Q: The target is the putative septation protein SpoVG: MEVTDVRLRRVNTDGRMRAIASITLDHEFVVHDIRVIDGNNGLFVAMPSKRTPDGEFRDITHPINSSTRGKIQDAVLNEYHRLGDTEALEFEEAGAS

The starting antibody Fv is: VH: QVQLVQSGAEVKKPGSSVKVSCKASGGSIYELIISWVRQAPGQGLEWMGWIALPYGQTNYAQKFQGRVIITADESSNTAYMELNSLKSEDTAVYYCAKQARYYSERLPYVIFGEFQIWGQGTMVTVSS VL: DIVLTQTPLSLPVSLGDQASISCRSSQSLLDDDDDSLLHWYLQKPGQSPKLLIYKVSNRASGVPDRFSGSGSGTDFTLKISRVEAEDLGVYFCSQTDDDSLVTFGAGTKLELK

Backbone model:
């Protein structure tokens, strides 16, 4: 399974969410609402999730092993950083990182 | 439903390390937030850190930073807590526990909540 | 780190008494969008802690309605309307902050007079 495309929009908020992304798998399947989060130990990727009736959050689409999670995270974070370099050339850095 | 079963009691010498296991059943550890909490004899509860496998993230209490390593093995459905450079003050019962996951509208991302399910505890005794 | 101060540290009671335990935080836990992440646990002798109340006032499954939680901001209270023998043990409050770091109060021992 390969990540064959990443579409990402950076967001400027006071919170920890830095971007929203969609990925395409094997040119055939798209996953929306993947989020880039600025955590205490650096950026990480959160999969789409929803609130359950008991008030907790549960992923609705997620990898089931660390190898696949790593492929998705690397692809999304690489695109996040690539767009940040492009934004720096356009006069203004995205908010404080 | 989800249950957490920990490894047995250990006796260790000062300066050594201990690695306590926490095996999940009734659910995949890859979907869980697992914290480690210890309790010295006659003392209160002390949070050590958590591992969040859904996010590939760990975090540790400042007191234990540099001495504790929390890991997991998805093939055995088991989390681990390793505490290095043991001292007599590290004599305690060590618990693993599953945390709730909540969405904060204010932060627009997930934060962790209460300890919903606890392991039975593992006594670690550090003596010369 | 947010410090939680429990009072009293020891609470002698007779069976049937009402009991009240205080947990005071060093910083406000109030959030406009979310409930405060302030929780209560009971640890009976020789056992693991067990969740009683989560997010200030919500009873965990199987917890009797004689337990209630309340509070906001920096001041939180656990009440037991009629203490039973099975309620004896140590009560801990706990909180999770915005970074998901956790702290506990020192505990309150509920014991017979």
């Amino acid at each position: 399974m390969e990540v064959t495309d990443v579409r990402l929009r950076r967001v400027n908020t006071d919170g920890r969410m830095r971007a929203i992304a969609s990925i395409t798998l094997d040119h055939e399947f798209v996953v929306h609402d993947i989020r880039v989060i600025d955590g205490n130990n650096g950026l990480f990727v959160a999969m789409p999730s929803k609130r359950t009736p008991d008030g907790e959050f549960r992923d609705i689409t997620h990898p089931i092993n660390s190898s696949t999670r790593g492929k998705i995270q690397d692809a999304v974070l690489n695109e996040y950083h690539r767009l940040g370099d492009t934004e720096a050339l356009e006069f203004e850095e995205a908010g404080a990182s | 439903q989800v249950q957490l079963v920990q490894s047995g009691a250990e006796v260790k010498k000062p300066g050594s390390s201990v690695k306590v296991s926490c095996k999940a059943s009734g659910g995949s550890i890859y979907e869980l937030i697992i914290s480690w909490v210890r309790q010295a004899p006659g003392q209160g509860l002390e949070w050590m850190g958590w591992i969040a496998l859904p996010y590939g993230q760990t975090n540790y209490a400042q007191k234990f930073q540099g001495r504790v390593i929390i890991t997991a093995d998805e093939s055995s459905n088991t989390a681990y807590m390793e505490l290095n450079s043991l001292k007599s003050e590290d004599t305690a019962v060590y618990y693993c526990a599953k945390q709730a996951r909540y969405y904060s509208e204010r932060l627009p991302y997930v934060i962790f909540g209460e300890f919903q399910i606890w392991g039975q505890g593992t006594m670690v005794t550090v003596s010369s | 780190d947010i410090v939680l101060t429990q009072t009293p540290l020891s609470l002698p009671v007779s069976l049937g008494d009402q009991a009240s335990i205080s947990c005071r935080s060093s910083q406000s836990l109030l959030d406009d969008d979310d409930d405060s992440l302030l929780h209560w646990y009971l640890q009976k002798p020789g056992q693991s802690p067990k969740l009683l109340i989560y997010k200030v006032s919500n009873r965990a499954s199987g917890v009797p309605d004689r337990f209630s939680g309340s509070g906001s901001g920096t001041d939180f209270t656990l009440k037991i309307s009629r203490v039973e023998a099975e309620d004896l043990g140590v009560y801990f409050c706990s909180q999770t902050d915005d970074d998901s770091l956790v702290t506990f109060g020192a505990g309150t021992k509920l014991e017979l007079k």

All structures and outcomes here are computed predictions, untested by experiment.

The first design puts leucine in place of H:Gly56, numbering sequentially along each chain, with H: for heavy, L: for light and no prefix for the target. True or false: it should bind about as well as the start?

A: True, predicted binding is about equal. Glycine only grazes the target's helical Arg69, whereas leucine rests against it, and the backbones of H:Leu53 and H:Pro54 gain hydrogen bonds to that arginine. H:Tyr30 loses contact with Ser66, perhaps offsetting the gain. The start remains the working design.

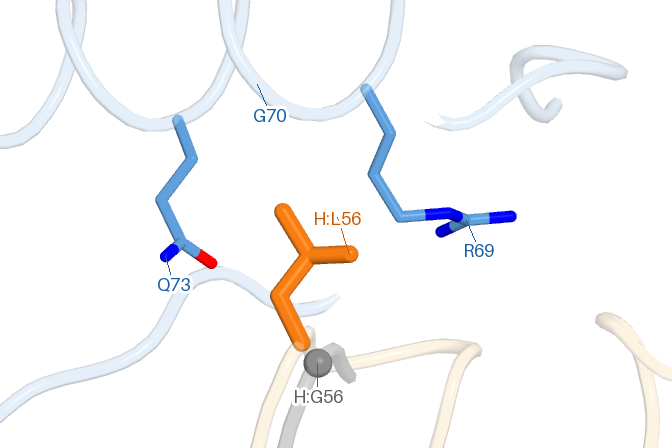
Leucine (orange) in place of H:Gly56 (gray), with target residues Arg69, Gly70 and Gln73 in blue. Dashes in these pictures mark polar contacts in a single prediction; the text follows the consensus of the predictions, so the two can differ.

Q: Does the antibody bind better with glutamine in place of H:Tyr55?

A: No, it is predicted to bind far worse. The tyrosine, in CDR-H2, lies against Phe44 and Ala46 on a target strand. Polar glutamine probably covers that hydrophobic patch poorly, though the variant has no reliable pose to inspect. Tyrosine stays.

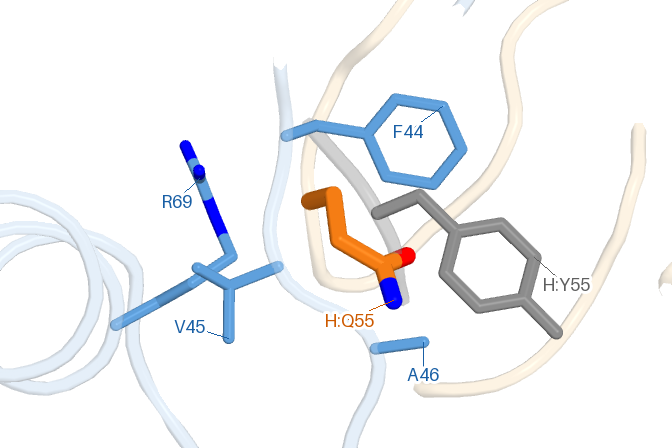
Glutamine in place of H:Tyr55, overlaid on the earlier pose, with target Phe44, Val45, Ala46 and Arg69.

Q: Tell me what proline in place of H:Val110 does to affinity.

A: It raises predicted affinity greatly. In CDR-H3, valine just brushes Phe57, while proline settles against Ile37. Its ring suits a nonpolar neighbour and may also steady the loop by restricting the backbone. This becomes the working design.

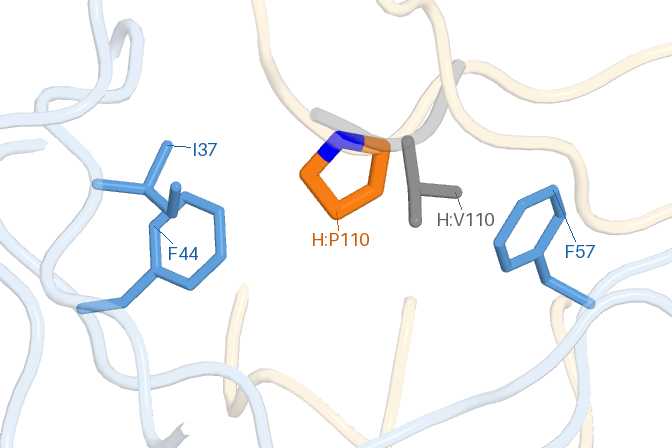
Proline in place of H:Val110, with target Ile37, Phe44 and Phe57.

Q: How would binding shift with proline in place of H:Ser28, tyrosine in place of H:Pro54 and lysine in place of H:Thr58?

A: It would be expected to weaken. H:28 has no lasting contact either way, and H:58 keeps its backbone hydrogen bond to Asn41. Unlike the lightly touching H:Pro54, tyrosine hydrogen-bonds to Asp59 and leans on His62. But the pose shifts, and despite gains elsewhere, H:Glu31 loses its packing with His62 and H:Tyr55 with Ala46. Fitting the larger ring may cost more than it brings. None is kept.

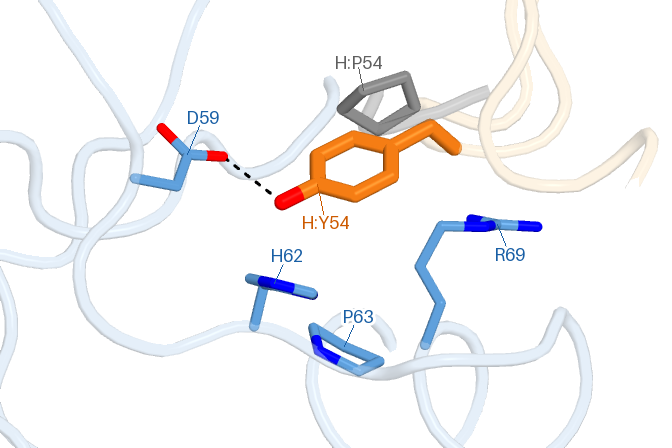
Tyrosine in place of H:Pro54, with target Asp59, His62, Pro63 and Arg69.

Q: Might leucine in place of H:Gly56, now alongside H:Pro110, be expected to weaken binding?

A: No, modelled binding is similar. Leucine again makes fuller contact with Arg69, and the same two backbone hydrogen bonds appear, while H:Arg101 loses one to the Phe57 backbone. The working design is unchanged.

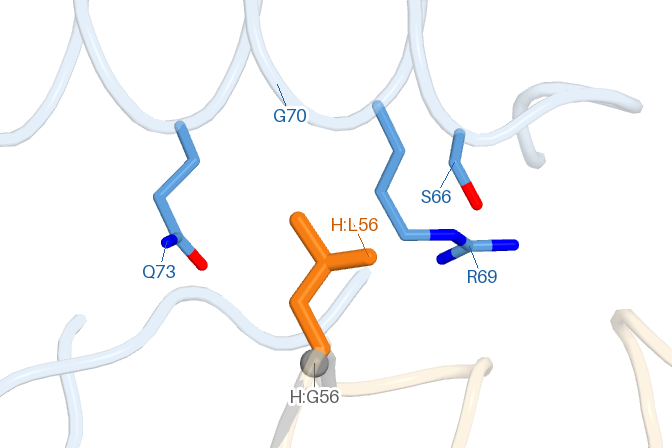
Leucine in place of H:Gly56, with target Ser66, Arg69, Gly70 and Gln73.

Q: Take threonine in place of H:Ala100, glycine in place of H:Tyr103 and glutamine in place of L:Asp99. Binding stays about equal: true or false?

A: False, predicted binding is worse. Threonine sits against Glu56 as alanine does, but glycine gives up the tyrosine's hydrogen bond to Arg35 and most of its contact with Phe57. Neutral glutamine still meets Asn40 but loses the salt bridge to Arg16. Either loss could explain the decline, and the set is dropped.

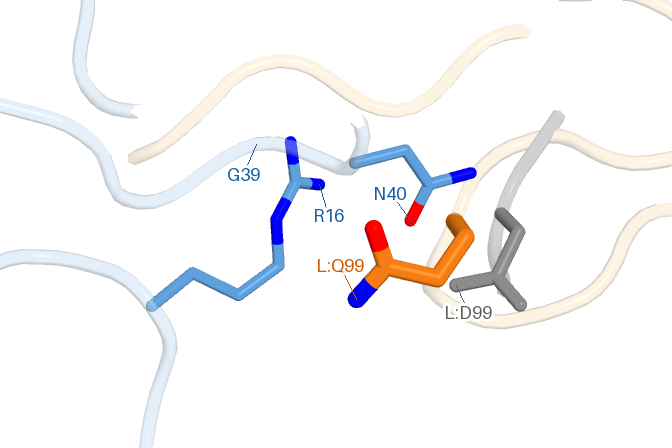
Glutamine in place of L:Asp99, with target Arg16, Gly39 and Asn40.

Q: Is binding better with leucine in place of H:Gly56, arginine in place of H:Gln57 and glycine in place of H:Pro108?

A: Yes, it is predicted to be better. Leucine now reaches Ser66 as well as Arg69, the two backbone bonds to Arg69 return, and arginine lies against Phe44 as glutamine does. Where H:Pro108 rests on Gly15 and Met17, glycine forms a backbone-to-backbone hydrogen bond with Met17, plausibly helped by its flexibility or the amide hydrogen that proline lacks. H:Glu105 gains a salt bridge to Arg35, though H:Thr58 and H:Arg101 lose hydrogen bonds to Asn41 and Phe57, respectively. Leucine alone makes little difference, so the other replacements or the combination probably matter. All three enter the working design.

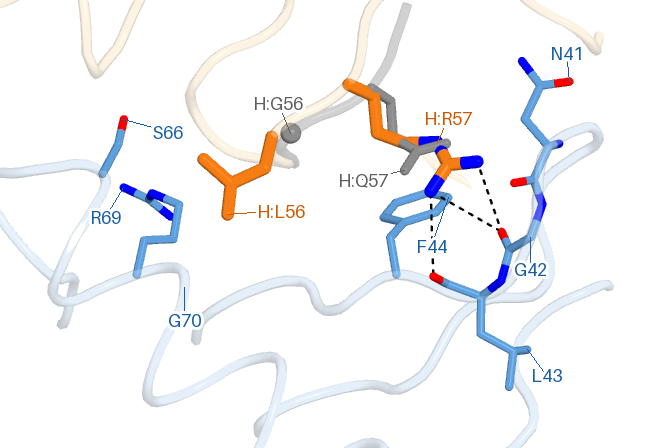
Arginine in place of H:Gln57 and leucine in place of H:Gly56, with target residues including Asn41, Phe44, Ser66 and Arg69.

Q: What does isoleucine in place of H:Tyr55 do to affinity?

A: It lowers computed affinity sharply. Isoleucine still meets Phe44 but misses Ala46, while H:Pro110 loses Phe44 and H:Glu105 its salt bridge to Arg35. Taken with the glutamine result, this suggests the site needs the reach and flat face of a ring, beyond simple hydrophobicity. Tyrosine is retained.

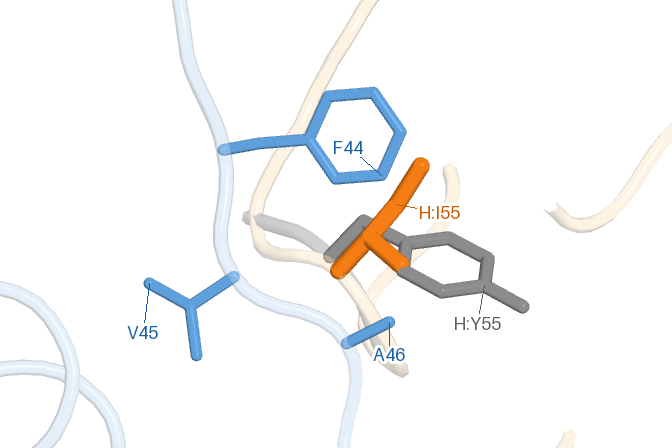
Isoleucine in place of H:Tyr55, with target Phe44, Val45 and Ala46.

Q: How would binding respond to arginine in place of H:Ser28, aspartate in place of H:Asn59 and glutamate in place of L:Asp33?

A: It is predicted to strengthen. Aspartate turns a glancing contact with Asn41 into a hydrogen bond, a carboxylate being a good acceptor for an amide. Glutamate preserves the salt bridge to Arg51, and H:28 still has no stable partner. The new bond is a plausible cause, but no design isolates it. All three are carried forward.

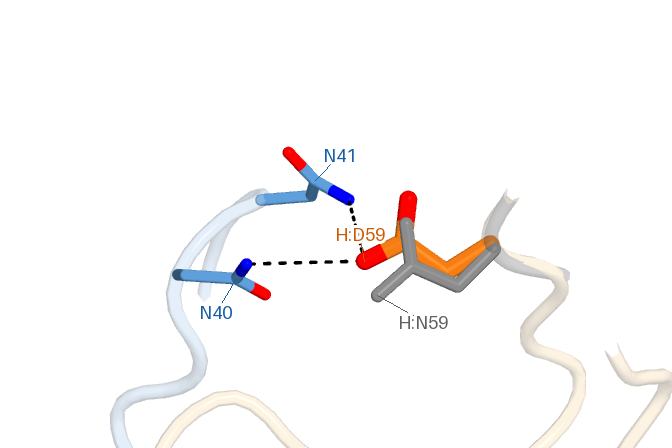
Aspartate in place of H:Asn59, with target Asn40 and Asn41.

Q: Might a design with arginine in place of H:Tyr30, phenylalanine in place of H:Leu53 and glutamine in place of H:Arg106 bind more poorly?

A: Yes, far poorer binding is expected. H:Tyr30 covers His62 and Ile64, whereas arginine only skims Ile64. With phenylalanine, H:53 loses its backbone bond to Arg69, and glutamine gives up a faint touch on Gly15. The hydrogen bond from H:Glu31 to His62 also goes. The hold on the stretch from His62 to Arg69 seems to loosen, and none is adopted.

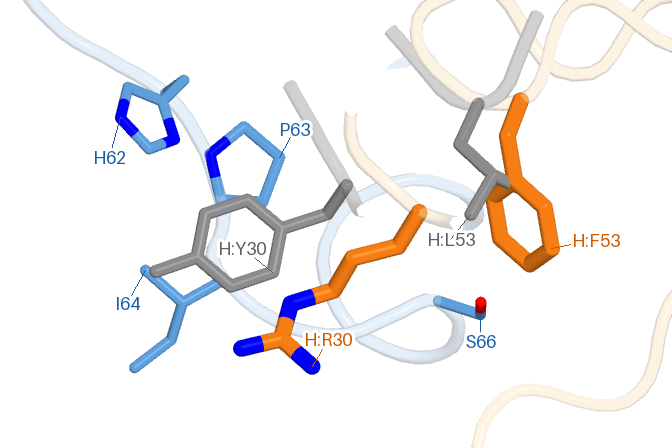
Arginine in place of H:Tyr30 and phenylalanine in place of H:Leu53, with target His62, Pro63, Ile64 and Ser66.

Q: Next come methionine in place of H:Leu53, glutamate in place of H:Pro54 and glycine in place of L:Asp98. True or false: this roughly matches the working design?

A: False, modelled binding is far worse. In the working design, the backbones of H:Leu53 and H:Pro54 bond to Arg69, and that of L:Asp98 to Arg16. Glutamate might be repelled by the target's nearby Asp59, but the variant cannot be placed reliably, so that is conjecture. The working design stands.

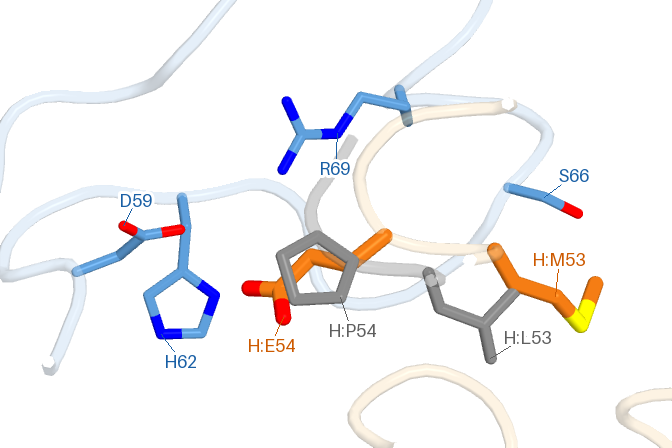
Glutamate in place of H:Pro54 and methionine in place of H:Leu53, with target Asp59, His62, Ser66 and Arg69.

Q: Does it bind better with aspartate in place of H:Glu31, threonine in place of H:Pro54 and glycine in place of H:Arg57?

A: No, the prediction is much worse. In the working design, H:Glu31 hydrogen-bonds to His62 and H:Pro54 to Arg69, while H:Arg57 by now bonds to the backbones of Asn41, Gly42 and Leu43. Glycine has no side chain to do that, and aspartate has less reach than glutamate. With the variant's pose uncertain, the cause stays open. The replacements are discarded.

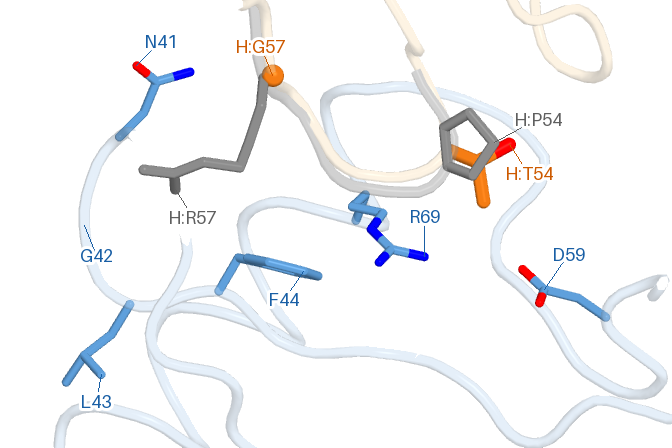
Glycine in place of H:Arg57 and threonine in place of H:Pro54, with target Asn41 through Phe44, Asp59 and Arg69.

Q: Tell me how glutamate in place of L:Asp98 affects affinity.

A: It leaves predicted affinity about the same. The backbone hydrogen bond to Arg16 disappears and glutamate finds no steady partner, so that bond appears dispensable. The working design keeps aspartate.

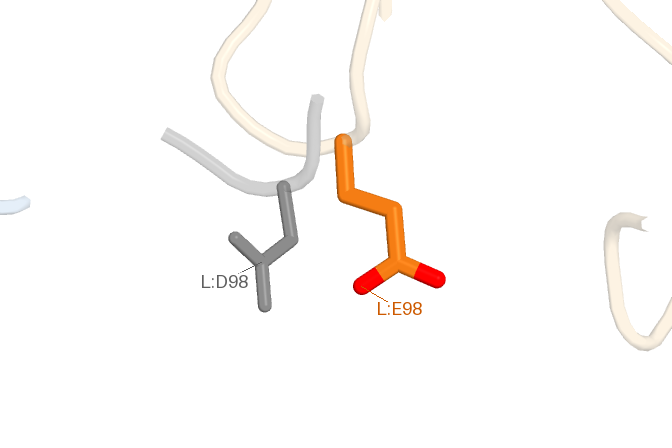
Glutamate in place of L:Asp98, with no target residue near enough to show.

Q: How would binding change with arginine in place of H:Tyr30, tyrosine in place of H:Arg101 and aspartate in place of H:Glu105?

A: It is expected to weaken greatly. These replacements remove the ring lying on His62 and Ile64, take away the charge paired with the target's Asp59, and shorten the acid reaching Arg35. Any could matter, and no trustworthy pose emerges to separate them. None is kept.

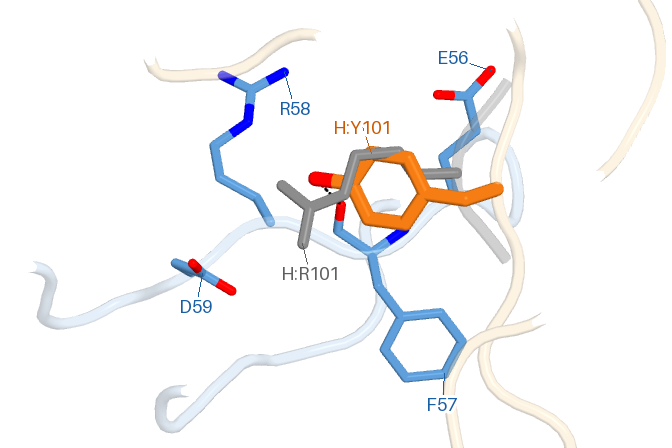
Tyrosine in place of H:Arg101, with target Glu56, Phe57, Arg58 and Asp59.

Q: Might binding suffer with glutamine in place of H:Arg57, asparagine in place of H:Asp59 and lysine in place of H:Arg101?

A: Yes, much poorer binding is predicted. Lysine preserves the backbone bonds to Glu56 and Phe57 and the salt bridge to the target's Asp59. Glutamine keeps Phe44 but loses the bonds to Asn41, Gly42 and Leu43, and asparagine merely brushes Asn40 and Asn41. Although H:Thr58 regains its bond to Asn41, H:Glu105 loses Arg35. The contacts point toward the two reversions without clearing lysine, and the set is rejected.

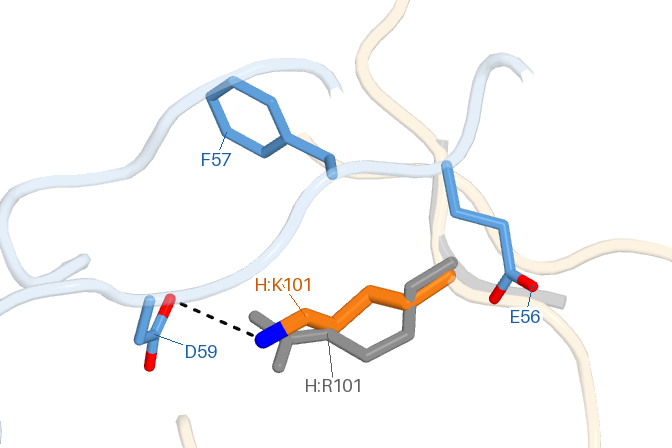
Lysine in place of H:Arg101, with target Glu56, Phe57 and Asp59.

Q: Which design is best overall?

A: The working design carrying H:Arg28, H:Leu56, H:Arg57, H:Asp59, H:Gly108, H:Pro110 and L:Glu33. It is predicted to bind far better than the start, with a confidently modelled interface.

Its sequence is: VH: QVQLVQSGAEVKKPGSSVKVSCKASGGRIYELIISWVRQAPGQGLEWMGWIALPYLRTDYAQKFQGRVIITADESSNTAYMELNSLKSEDTAVYYCAKQARYYSERLGYPIFGEFQIWGQGTMVTVSS VL: DIVLTQTPLSLPVSLGDQASISCRSSQSLLDDEDDSLLHWYLQKPGQSPKLLIYKVSNRASGVPDRFSGSGSGTDFTLKISRVEAEDLGVYFCSQTDDDSLVTFGAGTKLELK

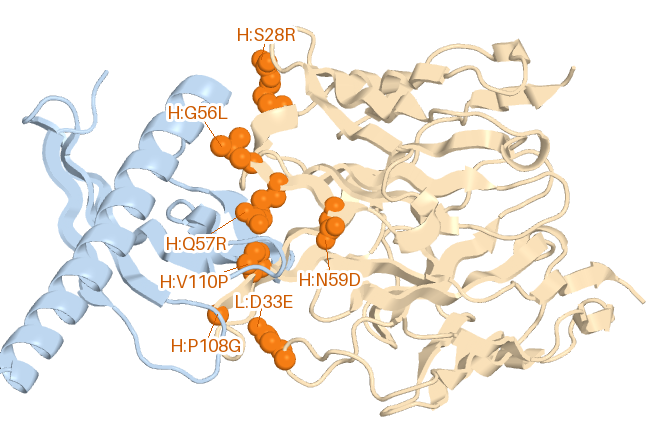
The final complex, with the target pale blue, the antibody pale orange and side chains that differ from the start as orange spheres.

Q: What does this target want from a binder?

A: Most clearly, the predictions favor tyrosine at H:55 over Phe44 and Ala46, and proline at H:110 against Ile37. Grouped replacements give less direct support to arginine at H:57 and aspartate at H:59 around Asn41, glycine at H:108 beside Met17, and tyrosines at H:30 and H:103 against Ile64 and Phe57, respectively. The favored design also matches charges, with a positive H:101 facing the target's Asp59 and acids at H:105, L:33 and L:99 facing Arg35, Arg51 and Arg16.

The predictions argue against giving up those rings or H:Arg57. They also suggest caution at H:Leu53 and H:Pro54, whose backbones hold Arg69: every design altering either fares worse, though always with other replacements present.